# Nanobody mutations against an Oceanibaculum host attachment protein

The target was the host attachment protein of Oceanibaculum, or possibly one domain of it.

Target sequence: MSKTMWFIVADGAQARIFANEAEKGGLALVTQLRNDKARLPGAKLGRDKPTRVQESANPGRSANEPHVDPKSKEKQRFAHQLGSHIEEAAKKDKFASFVLVAPARAAREIRAALGNASRDRLLGIVNKDLSWVGDADMATHVQGFGRRLQRPRIFARLFPGQPVPK

Starting nanobody, numbered sequentially like the target: QVQLQESGGGLVQPGGSLRLSCAASGFNLELTLLSWVRQAPGEGREWVSDISPFNGRTYYADSVKGRFTIARDNVKNTLYLLMDSLKSDDTAVYYCARGILFLDRGRDVTYWGQGTQVTVSS

The two are predicted to dock like this:
């Protein structure tokens, strides 16, 4: 069984997967995924010139189409791509658990795209955008999450609304 | 598939000791958060103890500090709760529970064990 913990730092257009190297005390980049269509400004995705006068009708929201603009659609496709990548790695036992670090919307979409093997390995979610952080600096930004995730809370209320098996 | 099996409960006199076990399968215990949680008759659930998967530090509820010790065996993939100086207030069903952690809010429990009864009779 794998002894590796992953930190998956993502947004709607890119993801970096770091392995926690317990022996070295740092993070090592394992994989990087990117969807350049999801990162482009709307103009490069075929968006019209962005003036408010010319945007009286949303291009991707006609009566004959779903109410999802093209940029959101590309972000959903990326979430599925990432989810499939994580699931394949989980089935191959490449990691034992992972923490997902992403803005709230991206985290919800990625979590929804996980399969059973990856869902069973999800340890925690941190709703932060660290896409701007360079690889060499990432360990500094994620090292505090363990303390915050583990802080004793008001444990009489830690599991409210969670059923206890009868 | 995740499975959790508690054992080691029983009847004990006040001042006595017990060791609970939670055998985990389907995941690596060392790299997850598995907590001991207890439920006394007619009461809500009370978190008891866990070990951080990030740094190995142990945490205890104030009601059990100094009396209970959490440990794990990563080879057997098993979590233990060593309970000393047991009191009648410790009577409860003891569960191990696995969950997802959120930095900005509490926890979601995704798996519960079946539980093991601990009874401290006066």
């Amino acid at each position: 069984m794998s002894k590796t913990m992953w930190f998956i730092v993502a947004d709607g257009a890119q993801a970096r997967i770091f392995a926690n190297e317990a022996e070295k005390g740092g993070l090592a980049l394992v994989t990087q995924l990117r969807n350049d269509k999801a990162r482009l400004p709307g103009a490069k995705l075929g968006r019209d010139k962005p003036t408010r006068v010319q945007e009286s009708a949303n291009p991707g929201r006609s009566a004959n189409e779903p109410h999802v603009d093209p940029k959101s659609k590309e972000k959903q496709r990326f979430a599925h791509q990432l989810g499939s990548h994580i699931e394949e790695a989980a089935k191959k036992d490449k990691f034992a658990s992972f923490v997902l670090v992403a803005p709230a919307r991206a985290a919800r979409e990625i979590r929804a795209a996980l399969g059973n093997a990856s869902r069973d390995r999800l340890l925690g979610i941190v709703n932060k955008d660290l896409s701007w952080v360079g690889d060499a600096d990432m360990a500094t930004h994620v090292q505090g999450f363990g303390r915050r995730l583990q802080r004793p809370r008001i444990f009489a209320r830690l599991f409210p609304g969670q059923p206890v098996p009868k | 598939q995740v499975q959790l099996q508690e054992s080691g409960g029983g009847l004990v006199q006040p001042g006595g000791s017990l060791r609970l076990s939670c055998a985990a399968s389907g995941f690596n215990l060392e790299l997850t958060l598995l907590s001991w949680v207890r439920q006394a008759p007619g009461e809500g659930r009370e978190w008891v103890s866990d070990i951080s998967p990030f740094n190995g530090r142990t945490y205890y509820a104030d009601s059990v500090k100094g009396r209970f010790t959490i440990a794990r065996d990563n080879v057997k993939n098993t979590l233990y709760l060593l309970m000393d100086s047991l009191k009648s207030d410790d009577t409860a069903v003891y569960y191990c529970a696995r969950g997802i952690l959120f930095l900005d809010r509490g926890r979601d429990v995704t798996y519960w064990g079946q539980g093991t009864q601990v009874t401290v009779s006066s």

All structures and binding effects were computed rather than measured, and may be mistaken.

## Round 1: P53E

Pro53, in the binder's CDR2 loop, rested against target Leu123 and was changed to glutamate. The calculation strongly disfavored this mutation, and the starting design remained the current lead. No reliable pose emerged, so the new contacts were unknown. Placing a charge beside leucine while removing proline's restraint on the loop was a plausible cause.

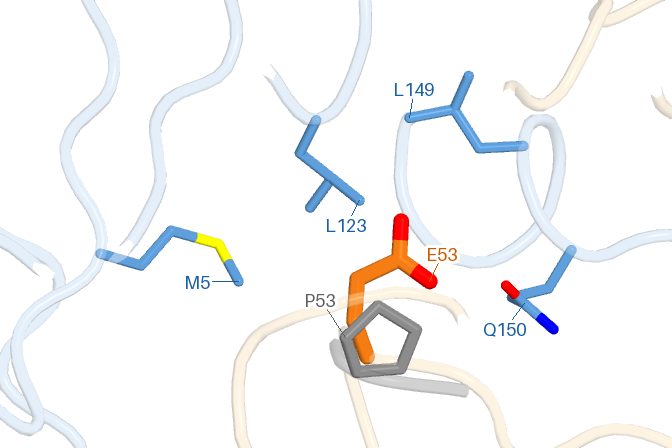
P53E laid onto the earlier design's pose, with the old side chain gray, the new one orange, and target Met5, Leu123, Leu149 and Gln150 blue. The close-ups each come from a single predicted structure, whose polar contacts are dashed; the description keeps to bonds found in a majority of the models.

## Round 2: F54L

Leucine replaced CDR2 Phe54, whose ring lay among target Met5, Val99, Leu123, Gly146, Leu149 and Gln150. The variant underperformed the current lead in silico and was dropped. It could not be placed on the target with confidence, but the smaller leucine probably filled this largely nonpolar pocket less completely.

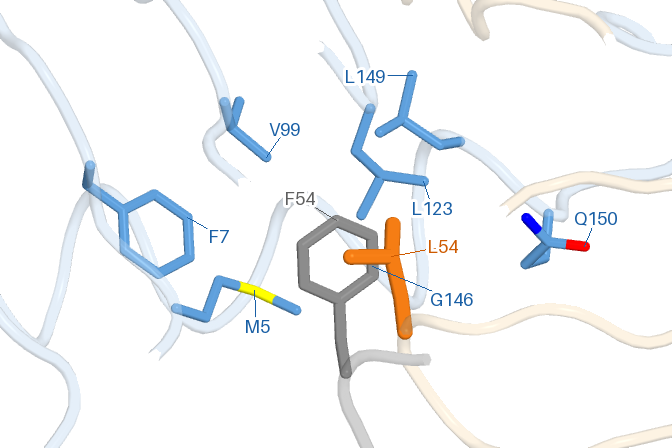
F54L with target Met5, Val99, Leu123 and Leu149.

## Round 3: L103F

In CDR3, Leu103 touched Val126 on a target strand and Phe145, Arg148 and Leu149 on a target helix. Its mutation to phenylalanine was favored by the calculation, and the variant became the current lead.

Phe103 packed against target Val126 and Phe145 and made backbone hydrogen bonds with Ile125 and Arg148. Elsewhere, binder Val37 and Tyr59 lost contact with target Phe159 and Pro152, respectively. The broader ring may have compensated by fitting better between strand and helix.

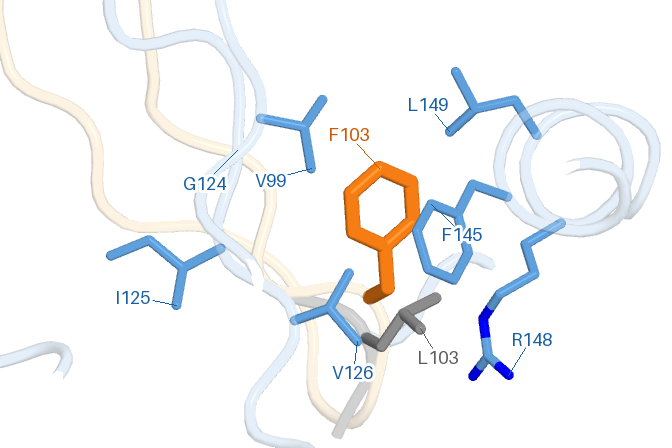
L103F with target Ile125, Val126, Phe145 and Arg148.

## Round 4: D108E

CDR3 Asp108, which had no lasting contact with the target, was lengthened to glutamate. This design outperformed the current lead in silico and took its place. Glu108 formed a salt bridge with target Arg111, while binder Arg107 gained packing against target Phe155. Since the charge was unchanged, the likely advantage was reach: an extra methylene could bring the carboxylate within range of the arginine.

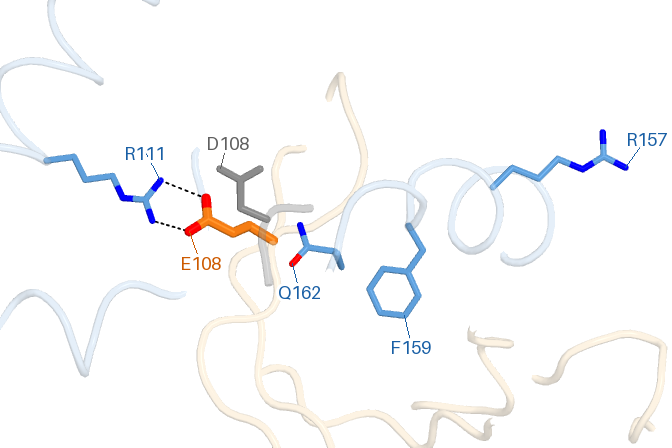
D108E with target Arg111, Arg157, Phe159 and Gln162.

## Round 5: L33Y

Leu33 in CDR1 only grazed target Leu123, Leu149 and Phe155, and was exchanged for tyrosine. The calculation disfavored the exchange, leaving the current lead as it was.

Tyr33 packed against target Leu123. Binder Trp47 reached target Ile154, and binder Asn55 and Arg107 gained hydrogen bonds to the target backbone, although Arg107 lost its hold on target Phe155. These contacts, mostly gains, did not explain the result.

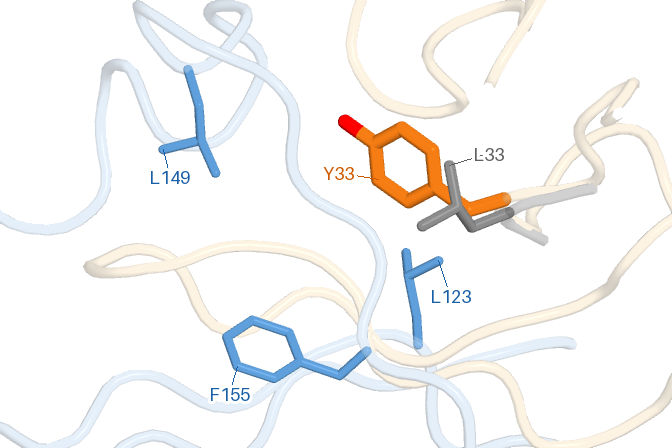
L33Y with target Leu123, Leu149 and Phe155.

## Round 6: P53E

Binder Pro53, still against target Leu123, was changed to glutamate in a design now carrying L103F and D108E. The variant underperformed by a wide margin in silico and was discarded.

Glu53 stayed against Leu123, but the pose shifted. Binder Tyr59 left target Leu149, and binder Tyr111 lost its hydrogen bond to target Asp120. Both tests suggested that a flexible, charged side chain was a poor substitute for proline on this nonpolar surface.

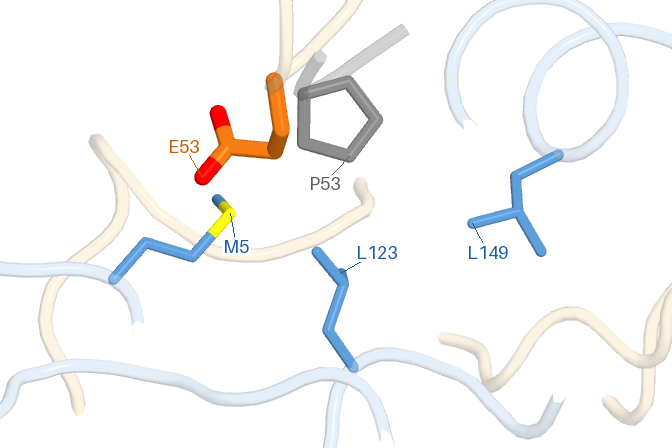
P53E with target Met5, Leu123 and Leu149.

## Round 7: G106P

Proline replaced Gly106, a CDR3 residue with no persistent partner on the target. The calculation favored the mutation, which joined the current lead.

Pro106 found no stable partner either, yet the pose moved. Binder Asn28 gained a hydrogen bond to the backbone of target Ser2 and packing against Ala96, and binder Leu31 reached target Thr4. The losses included the backbone bond between binder Phe103 and target Ile125. Any benefit was presumably indirect, perhaps because proline narrowed the range of shapes open to the loop.

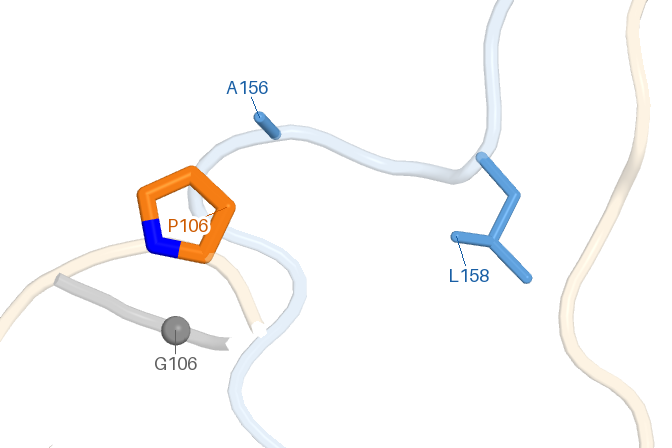
G106P with target Ala156 and Leu158.

## Round 8: L31F and L33Y

Two CDR1 leucines changed together, Leu31 to phenylalanine and Leu33 to tyrosine. Leu31 had touched target Lys3, Thr4 and Ala96, with a backbone hydrogen bond to Ser97, whereas Leu33 had merely brushed target Leu123 and Gln150. The pair outperformed the current lead in silico, and both were carried forward.

Phe31 kept the leucine's contacts except Thr4, and Tyr33 lay against target Gln150, whose backbone gained a hydrogen bond from binder Arg107. Binder Glu30 lost a salt bridge with target Lys3, and binder Asn28 left target Ala96. Neither mutation could be credited separately. L33Y alone had been disfavored in an earlier design, so its effect may have depended on context or been outweighed by L31F.

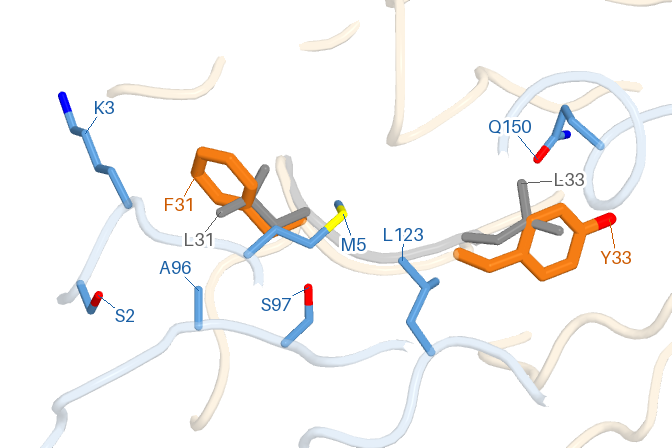
L31F and L33Y with target Lys3, Ala96, Ser97, Leu123 and Gln150.

## Round 9: F54W

Binder Phe54, seated among target Met5, Val99, Leu123, Gly146 and Leu149, was enlarged to tryptophan. The mutation was disfavored by the calculation and was not kept. Trp54 retained those neighbors except Val99, suggesting that the bulkier ring could not settle in the same way. Together with the leucine result, this pointed to a pocket sized for phenylalanine.

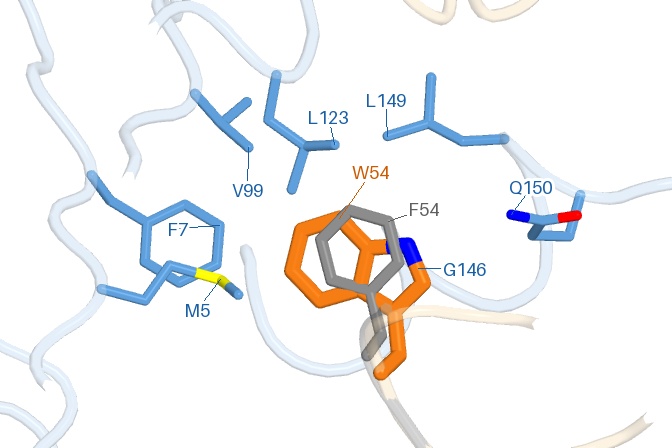
F54W with target Met5, Val99, Leu123, Gly146 and Leu149.

## Round 10: L101Y

CDR3 Leu101 paired its backbone with target Leu123 and Ile125 and leaned on Leu149. With tyrosine in its place, the design greatly underperformed in silico, and the current lead stood.

Tyr101 preserved these contacts and added target Pro152. Around target Gln150, however, hydrogen bonds from binder Asp50 and Arg107 gave way to others from Tyr33, Asn55 and Tyr59. Binder Asp104 also lost its salt bridge with target Arg148. The larger side chain may have forced its surroundings into a poorer arrangement.

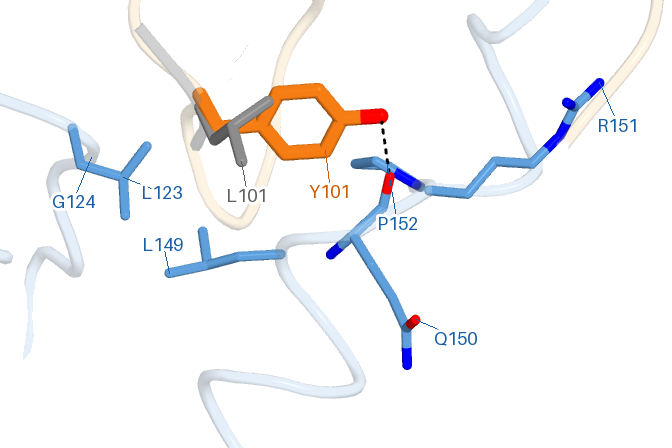
L101Y with target Leu123, Leu149, Gln150 and Pro152.

## Round 11: S52D

Ser52 in CDR2 sat against target Gln150 and was mutated to aspartate. The calculation disfavored the variant, so serine stayed.

Asp52 formed a hydrogen bond to Gln150, but binder Asp50 lost its own. The pose shifted, separating binder Asn28 from target Ser2 and binder Phe103 from target Leu149. The two nearby carboxylates possibly repelled each other or competed for the same glutamine.

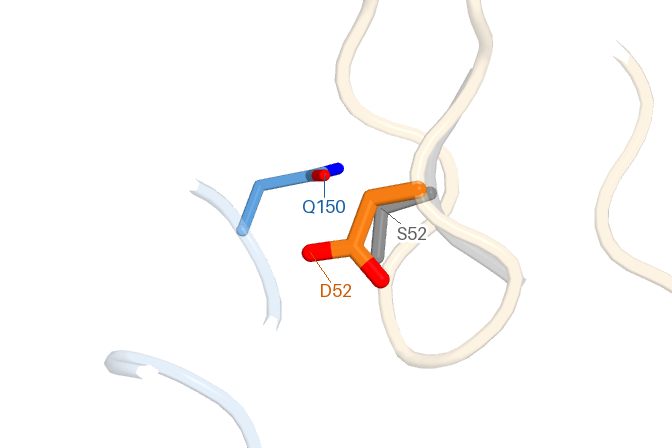
S52D with target Gln150.

## Round 12: F54S

Serine replaced binder Phe54, the ring contacting target Met5, Val99, Leu123, Gly146 and Leu149. This mutation was heavily disfavored by the calculation and was set aside.

Ser54 made no sustained contact. Binder Asp50 and Tyr59 also let go of target Gln150, as binder Phe103 did of target Lys128. A small polar group probably left the pocket empty, which would explain a greater penalty than with leucine or tryptophan.

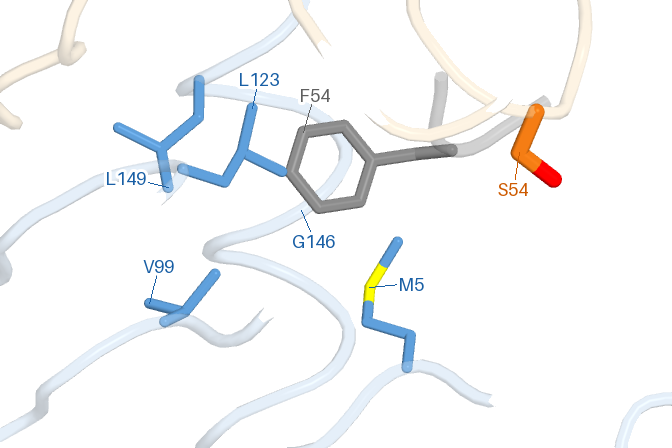
F54S with target Met5, Val99, Leu123, Gly146 and Leu149.

## Round 13: Y33S

Binder Tyr33, which lay against target Gln150, was shortened to serine. In silico the variant underperformed, and the current lead kept its tyrosine.

Ser33 only skimmed target Leu123. As the pose moved, binder Asn28 lost target Met1 and Ser2, and binder Asp50 lost its bond to Gln150. In this background the ring seemed to help position the binder, though that did not establish an advantage over leucine.

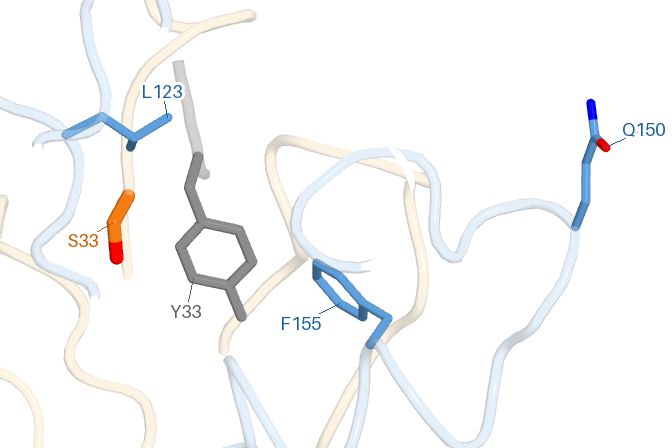
Y33S with target Leu123, Gln150 and Phe155.

## Round 14: R107P

CDR3 Arg107, hydrogen-bonded to the backbone of target Gln150, was changed to proline. The calculation was essentially indifferent, and the current lead was retained. Pro107 gave up the hydrogen bond and rested on target Leu158 instead. Either the two interactions were of similar value, or this position contributed little to predicted binding.

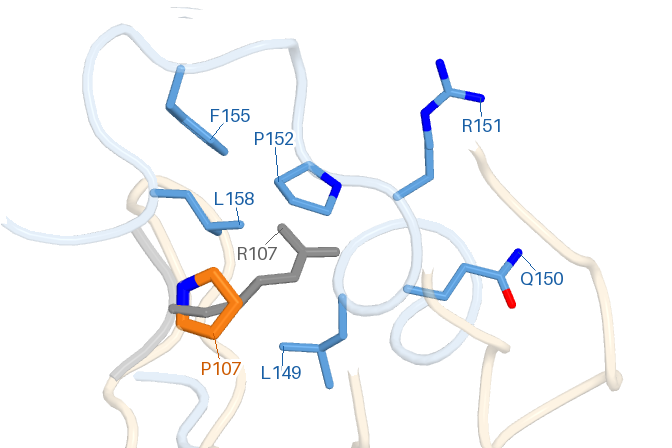
R107P with target Gln150, Pro152, Phe155 and Leu158.

## Round 15: I100V and L101Y

In CDR3, Ile100 became valine and Leu101 became tyrosine. Ile100 had touched target Leu122 and Gly124, while Leu101 had contacted target Leu149 and the backbone of Leu123 and Ile125. The double mutant underperformed severely in silico, and neither mutation was adopted.

Val100 kept its neighbors and added target Ile125. Tyr101 held the backbone pairing but traded target Leu149 for Pro152. Binder Asp50, Asp104 and Arg107 lost the same interactions as with L101Y alone. Tyrosine was therefore the likelier cause, and valine's own effect remained unresolved.

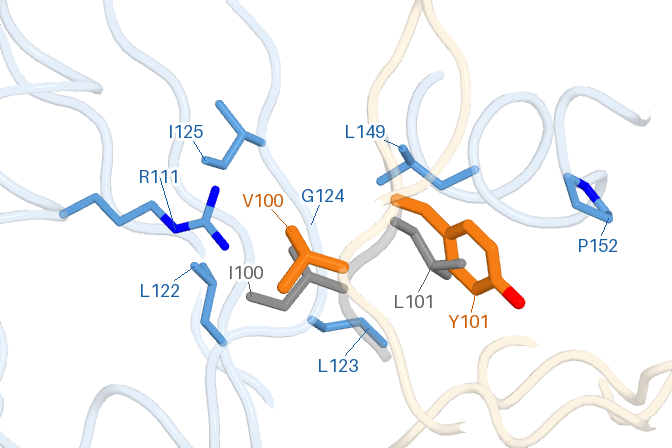
I100V and L101Y with target Leu122, Leu123, Ile125, Leu149 and Pro152.

## Round 16: S52T

Threonine, larger by a methyl group, replaced binder Ser52 where it met target Gln150. The calculation sharply disfavored the mutation, and the current lead was unchanged.

Thr52 touched target Pro152 instead, in a shifted pose. Binder Glu30 and Tyr33 gained contacts with target Lys3 and Leu149, respectively, but binder Val2 lost target Asp120 and binder Asn28 lost target Met1 and Ser2. Both replacements for Ser52 moved the binder, suggesting little room there, especially for branching near the backbone.

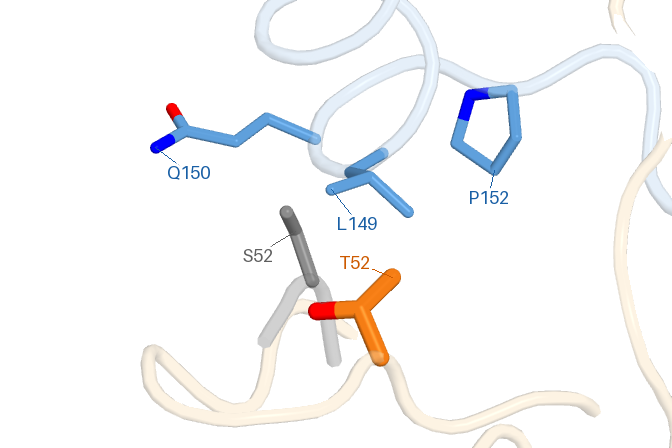
S52T with target Leu149, Gln150 and Pro152.

## The final design: L31F, L33Y, L103F, G106P and D108E

The lead from round 8 was the best of the series. It far outperformed the starting design in silico, and its interface was predicted with confidence.

Final sequence: QVQLQESGGGLVQPGGSLRLSCAASGFNLEFTYLSWVRQAPGEGREWVSDISPFNGRTYYADSVKGRFTIARDNVKNTLYLLMDSLKSDDTAVYYCARGILFFDRPREVTYWGQGTQVTVSS

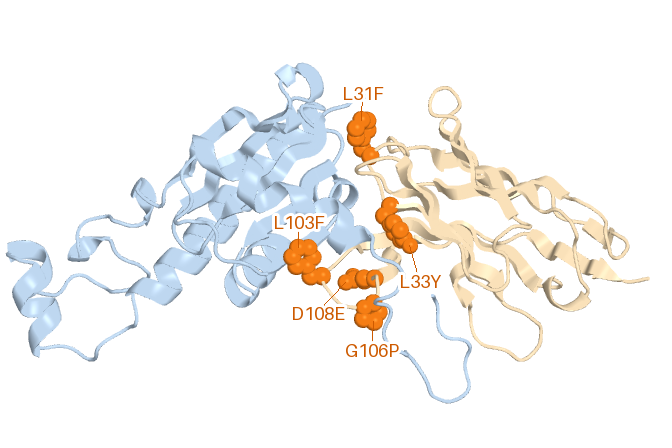
The final complex, with the target pale blue, the binder pale orange, and side chains that differ from the start as orange spheres.

## What the predictions favored

The predictions favored a binder covering the target's nonpolar surface around Leu123 and Leu149. CDR2 supplied a compact Pro53 and a pocket-filling Phe54. In CDR3, Leu101 paired with the target backbone, flanked by hydrophobic Ile100 and Phe102, while an aromatic Phe103 spanned strand and helix.

Around this core, the calculation preferred an acid at binder position 108 long enough to reach target Arg111, proline at 106, and aromatic residues at 31 and 33 taken as a pair. The best design also linked binder Asp50 to target Gln150 and binder Asp104 to target Arg148, interactions that several disfavored variants lost.

The binder changes to avoid were glutamate at 53, a smaller or larger side chain at 54, tyrosine at 101, serine at 33, and aspartate or threonine in place of the small Ser52. New contacts alone were a poor guide to predicted binding, since they often came at the expense of existing ones.